Design review of a minibinder against a Pseudoalteromonas protein

A phenylalanine on one of the target's helices sat beside a stretch of hydrophobic strands, offering an aromatic edge to a largely nonpolar site. The target was a substrate-binding domain-containing protein from Pseudoalteromonas, possibly a single domain of it, and the binder had 80 residues in three helices. All structures and binding effects were computed, and none was measured.

Target sequence: MLAKISLAAKKYKVLKYLVLSWCALFAHQSVAKVVIAIVGKTKNDSFYQQAFKGCLHFSNEHPEIECKYDGPKDFQDIRSQSMVINRLVDQEIDGLIVATTDSQHLVTRSLMALKSKNIPVITFDSDLLEKHQQYRLAYVGSNNFDFGVALGEQVKKLTNKVNNTLCM

Starting binder: SNMNVMMMLMILHILLARLEQKIKGAPEEDKKEFEEMKKEHMKLAEEFGKEGMKDPKKREEIEKKLNKLFEKIMKLARKN

A model of the two together, with the target as the first chain:
């Protein structure tokens, strides 16, 4: 509103602050959100819900992060877990954190597709079989040493492959 | 918690992968900064696996560094 020209000096200062505010807001909106899905062995278990609450705590501090949570209604429902994951992928996610119900079924029905889409996967509570470790970035469990080494090695491999296959 | 740090490490992995595509056309100074960020991310992941998962004080130190790295990555991403 520029109706009151008799206040030109005050309008200039107000307009200056509005323009600066617009630039700051525009700059903050230039980065797309990162969507992380957490999937338990069941949705209604406090252990898996605490993993989700951890994501929410981080997203409160970092608005660029969005957290989703789901899981089977029934504990260790193998088919339902893969269906939940596939629905989340159709809604577009950037990363998956999953408590594995069955390694072979999950890989065949879900994780092969996530790998082809370059969606990183971290397992917790229960891991994939050793022969399926290519389908996850890392595992969080009772053996703490393996996580840091595995993550570092996978980051190195990703960097080298991206440099060699940039046209993909 | 260990899960929180693991999630931060994955988030930074995703952001660094996105930034790698954007940085190719950036000034050489920004490319150098990006390479240092990748090195720091890998170092923090290694420290977490070796020490941080077992030691709450080390884990807190790593988490603070991951938060700082997150802000640096976001700043460089917004610039490009």
């Amino acid at each position: 509103m520029l109706a009151k020209i008799s206040l030109a000096a005050k309008k200039y200062k107000v307009l200056k602050y509005l323009v600066l505010s617009w630039c700051a807001l525009f700059a903050h909106q230039s980065v797309a959100k990162v969507v992380i899905a957490i999937v338990g062995k069941t949705k209604n278990d406090s252990f898996y819900q605490q993993a989700f609450k951890g994501c929410l705590h981080f997203s409160n501090e970092h608005p660029e992060i969005e957290c989703k949570y789901d899981g089977p209604k029934d504990f260790q429902d193998i088919r339902s877990q893969s269906m939940v994951i596939n629905r989340l992928v159709d809604q577009e996610i950037d990363g998956l954190i999953v408590a594995t119900t069955d390694s072979q079924h999950l890989v065949t029905r879900s994780l092969m597709a996530l790998k082809s889409k370059n969606i990183p996967v971290i397992t917790f509570d229960s891991d994939l079989l050793e022969k399926h470790q290519q389908y996850r970035l890392a595992y969080v469990g009772s053996n703490n040493f393996d996580f840091g080494v595995a993550l570092g090695e996978q980051v190195k491999k990703l960097t080298n492959k991206v440099n060699n296959t940039l046209c993909m | 918690s260990n899960m929180n740090v693991m999630m931060m490490l994955m988030i930074l992995h995703i952001l660094l992968a996105r930034l790698e595509q954007k940085i190719k056309g950036a000034p050489e100074e920004d490319k150098k900064e990006f390479e240092e960020m990748k090195k720091e991310h890998m170092k923090l992941a290694e420290e977490f696996g070796k020490e941080g998962m077992k030691d709450p004080k080390k884990r807190e130190e790593i988490e603070k560094k991951l938060n700082k790295l997150f802000e640096k990555i976001m700043k460089l991403a917004r610039k490009n």

That phenylalanine was target F58. The binder's first helix ran past it and over target I36, I97 and I122, while the second lay near target F147 and K156, and the third near target H62 and E64. Every edit was made in the binder, on the current lead, which at first was the starting design.

The first mutant carried M10F in helix 1, where the methionine had rested against target I36, G95, I97, P120 and I122. The edit was predicted to favor complex formation, and the mutant became the current lead. The ring kept those neighbors and added target L96 and L137, probably filling this hydrophobic patch more completely.

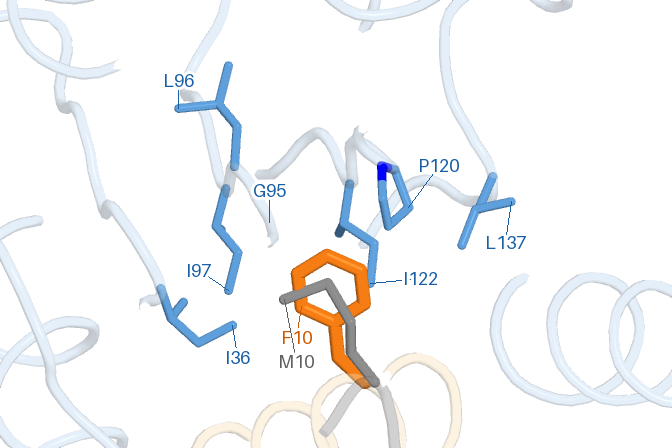
M10F, with the old side chain in gray, the new one in orange and target residues, including L96, I97, I122 and L137, in blue. The close-ups each come from a single predicted structure, whose polar contacts are dashed; some don't hold up in repeat predictions, and the text doesn't count them.

E35A removed a helix 2 glutamate that had no lasting contact with the target. With E35A in place, predicted binding was about the same as for the current lead, and the edit was not kept. The alanine made no stable contact either, so there was apparently little to gain or lose.

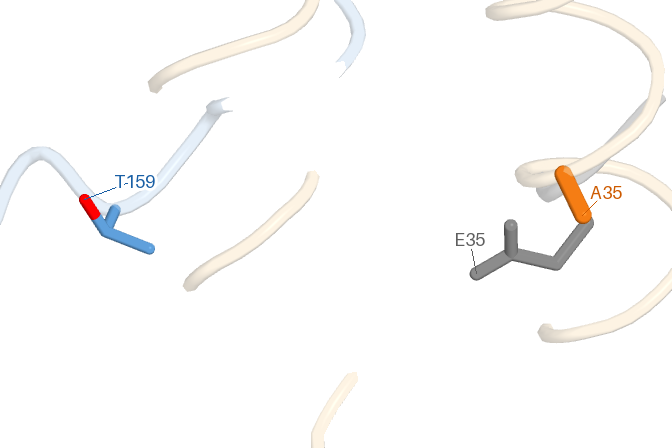
E35A, shown with target T159.

N4V replaced an asparagine near the start of helix 1 that leaned on target H57. It made predicted binding no different and was set aside. Valine met the same histidine, suggesting that this contact did not need a polar amide.

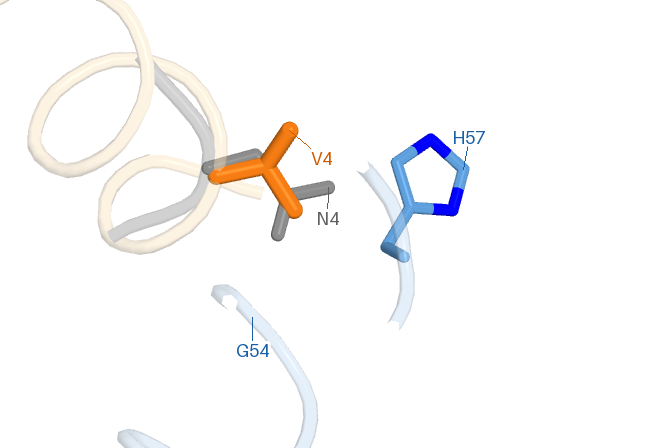
N4V, shown with target G54 and H57.

I11M changed a helix 1 isoleucine nestled among target I36, F58 and I65. Introduced into the binder, it gave a lower predicted affinity and was dropped. Methionine kept target F58 and I65 but traded I36 for C55. The branched, less flexible isoleucine may have fitted better against the strand bearing I36.

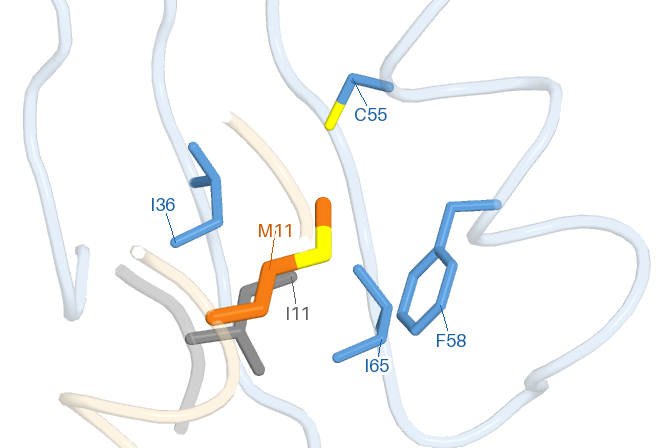
I11M, shown with target I36, C55, F58 and I65.

F70Y added a hydroxyl to a helix 3 ring that touched target F58, H62 and I65. The computed result was a probable wash, and the phenylalanine stayed. Tyrosine formed a hydrogen bond to target E64 but lost I65, so a polar gain may have offset a hydrophobic loss.

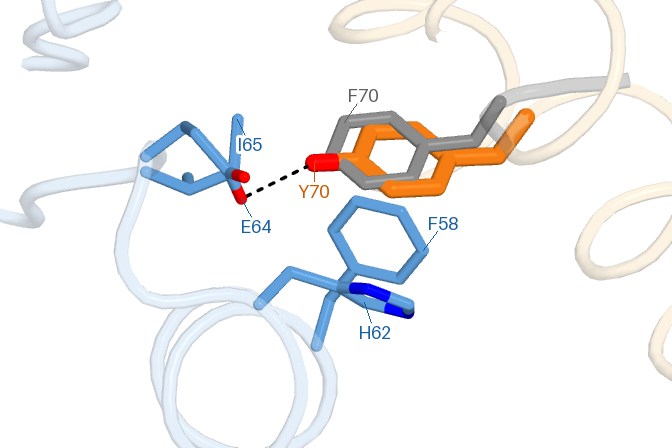
F70Y, shown with target F58, H62, E64 and I65.

R78D reversed the charge of a helix 3 arginine that formed a salt bridge with target E64. The edit was predicted to leave complex formation essentially unaffected and was not adopted. Aspartate found no regular partner. The bridge evidently counted for little, perhaps because water competes well for charges at the rim of an interface.

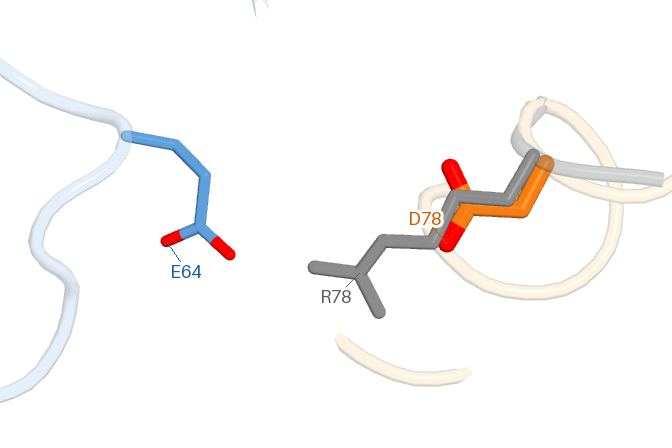
R78D, shown with target E64.

N4Y put an aromatic ring in place of the asparagine beside target H57. With it in place, modelled binding roughly matched the current lead, which was retained. Tyrosine spread across target G54, H57 and F58, but the wider contact brought no clear benefit. As with valine, the position seemed tolerant.

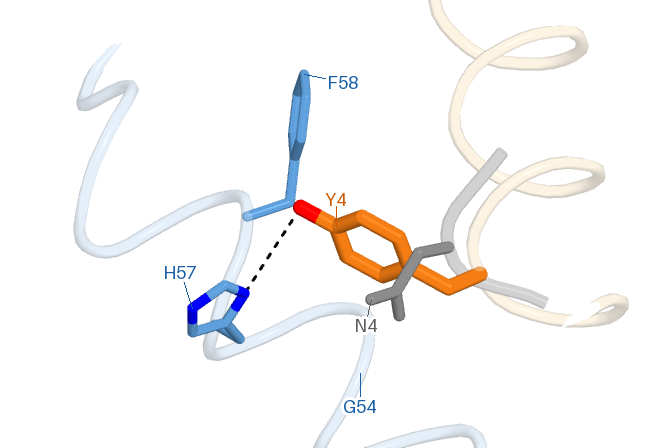
N4Y, shown with target G54, H57 and F58.

I14N placed an amide in helix 1, where isoleucine had sat against target V34, D94 and P120. It made predicted binding far weaker and was discarded. The binder adopted a different pose, with the asparagine only grazing target V34 and D94. The isoleucine had probably helped anchor the helix, a role poorly suited to a polar group that is costly to strip of water.

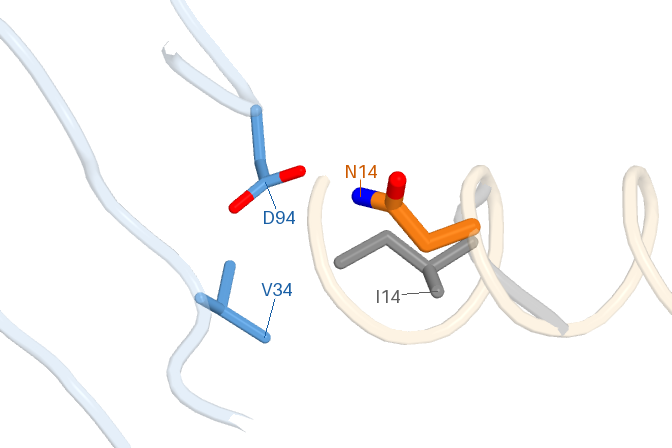
I14N, with the old binder laid onto the new pose and target V34 and D94 drawn.

G49H added a side chain at a helix 2 glycine that only brushed target N144, F145 and G148. The mutant's computed affinity was compromised, and the glycine stayed. Histidine settled against target F145, while binder K50 lost its contact with that ring. The added bulk may have crowded a close approach between helix and loop.

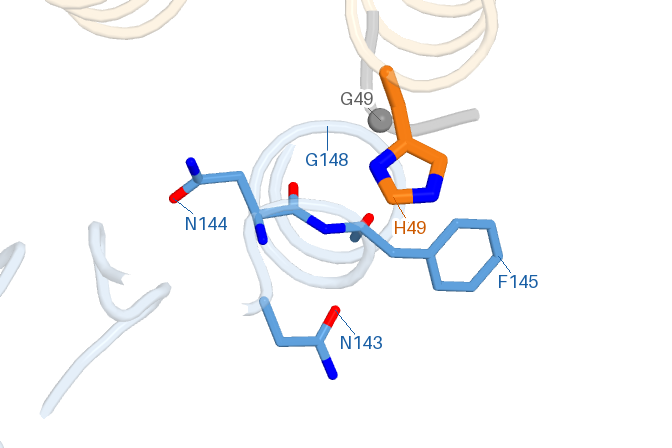
G49H, shown with target N143, N144, F145 and G148.

M42N shortened a helix 2 methionine lying against target G152 and K156. The prediction was another probable wash, and the edit was not carried forward. Asparagine kept target G152 and lost K156, while binder E35 gained a hydrogen bond to target T159. That bond may have compensated, or the lost contact may have been minor.

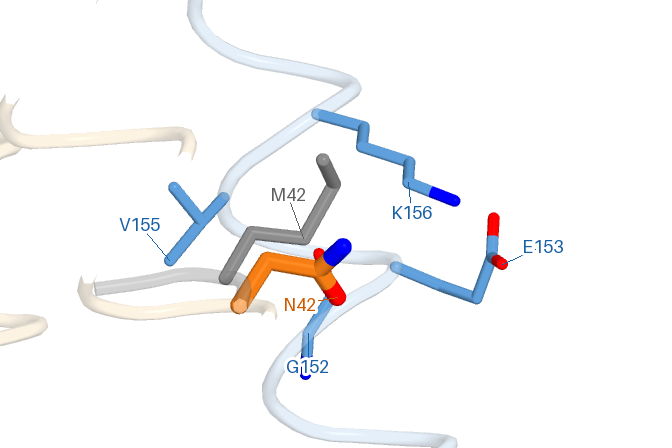
M42N, shown with target G152, E153, V155 and K156.

M7I introduced branching in helix 1, where the methionine had touched target C55 and I97. It was predicted to favor complex formation and joined M10F in the current lead. Isoleucine lay against target G54 and C55 and gave up I97, while binder F10 gained target V121. A compact side chain may have sat more snugly against the target helix. The G54 contact alone was an unlikely explanation, since methionine had also made it in some neutral mutants.

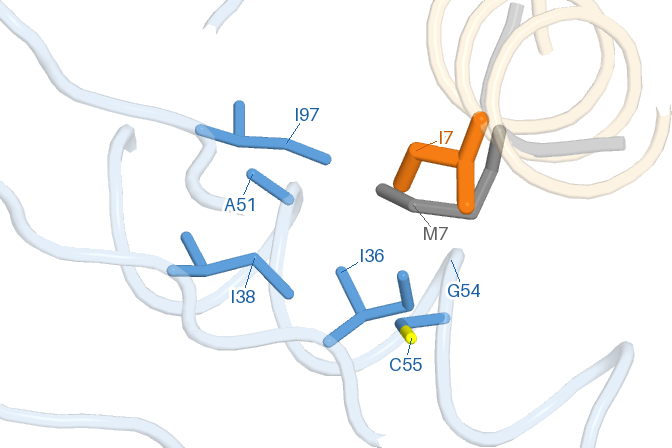
M7I, shown with target I36, I38, A51, G54, C55 and I97.

A45V enlarged a helix 2 alanine facing target G148. With A45V in place, expected binding was about level with the current lead, so alanine remained. Valine also reached target L151, but binder F10 lost target L96, and these small shifts may have cancelled.

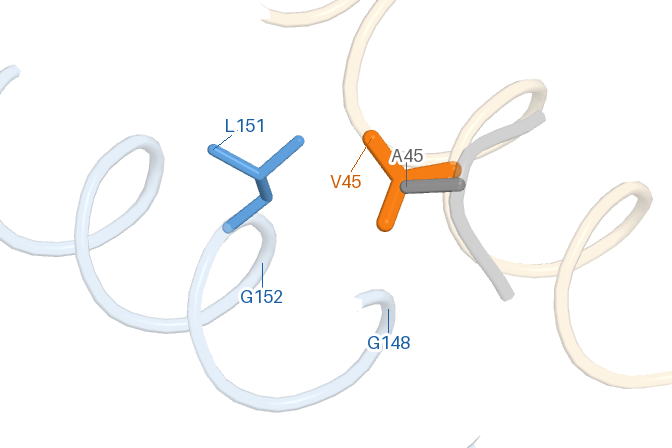
A45V, shown with target G148, L151 and G152.

H13R lengthened a helix 1 residue that touched target L137 and Q154. It made no appreciable difference to predicted binding and was left out. Arginine extended to target L151 and V155 but formed no salt bridge. The contacts did not explain why the added reach went unrewarded.

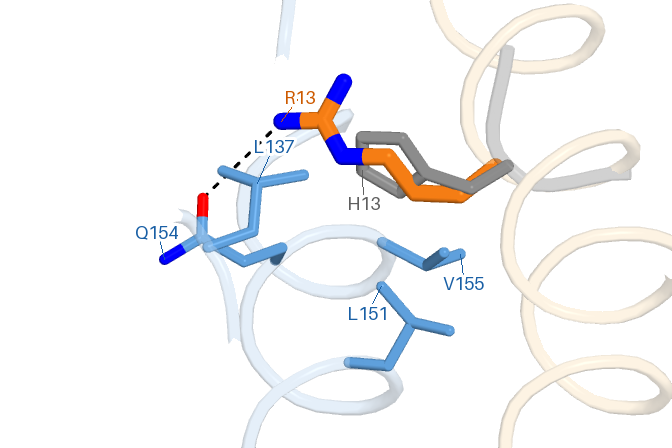
H13R, shown with target L137, L151, Q154 and V155.

N4V was tried again, now alongside M7I, with the asparagine only skimming target G54 and H57. Predicted affinity was conserved, and the edit was not taken up. Valine made firmer contact with both residues, reinforcing the impression that packing at this edge mattered little.

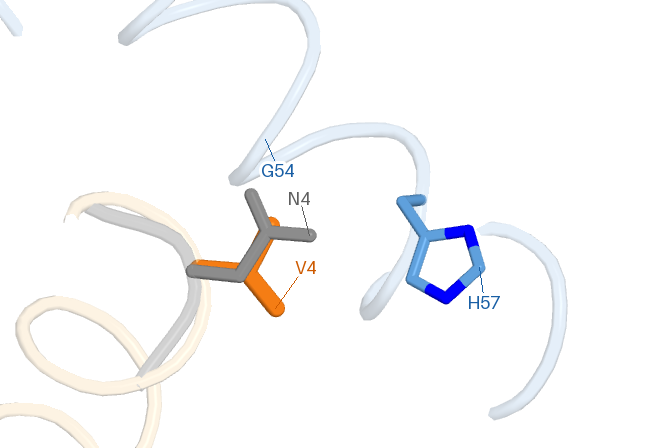
N4V on the lead carrying M7I, shown with target G54 and H57.

K38M removed the charge from a helix 2 lysine that lay along target V155 and hydrogen-bonded to T159. The model indicated a probable improvement, and this mutant became the current lead. Methionine met target L158 instead, and the pose shifted. Binder M3 left target F124 for F47 and Q50, and binder I7 gained target A51, while binder M6 lost target V140 and binder F10 lost target G95. A nonpolar chain plausibly suited the leucine, though the gain could have come from the broader reseating.

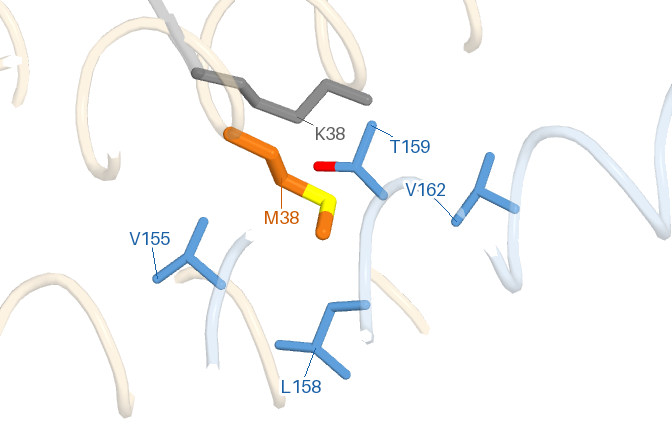
K38M, shown with target V155, L158, T159 and V162.

L15V trimmed a helix 1 leucine resting on target V34. It was predicted to leave complex formation about unchanged, and leucine was kept. Valine hardly reached target V34, while binder I11 picked up target I65. Either the leucine contact was dispensable or its neighbor made up the difference.

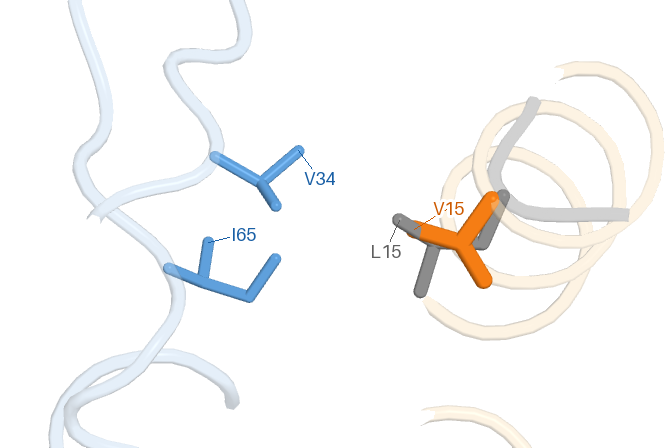
L15V, shown with target V34 and I65.

The best design overall carried M7I+M10F+K38M. Its predicted binding was far better than that of the start, and its interface was modelled with confidence.

Final binder: SNMNVMIMLFILHILLARLEQKIKGAPEEDKKEFEEMMKEHMKLAEEFGKEGMKDPKKREEIEKKLNKLFEKIMKLARKN

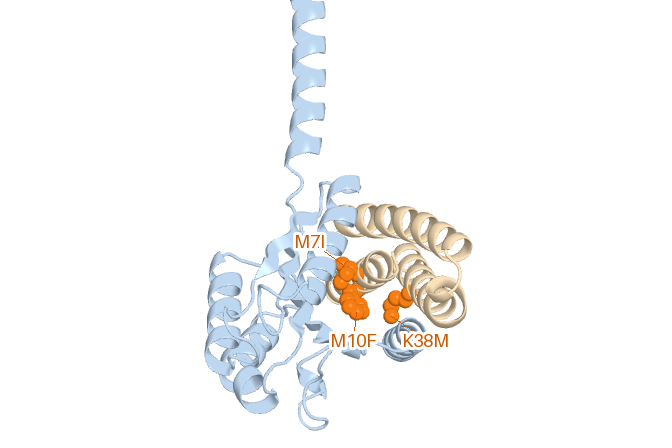
The final complex, with the target in pale blue, the binder in pale orange and the side chains that differ from the start as orange spheres.

Taken together, the predictions favored a hydrophobic face on binder helix 1 as the core of the interface. They preferred phenylalanine at position 10, finally seated among target I97, I122, F124 and V140, and isoleucine at 7 against target A51, G54 and C55, at 11 against target I36, C55 and F58, and at 14 against target I36, I97 and P120. On helix 2 they favored methionine over lysine at 38, beside target L158.

The edits tried at binder positions 4, 13, 15, 35, 42, 45, 70 and 78 changed little, even when they added contacts or broke the salt bridge to target E64. The predictions argued against methionine at 11, against the bulk of histidine at 49 and, most strongly, against a polar residue such as asparagine at 14.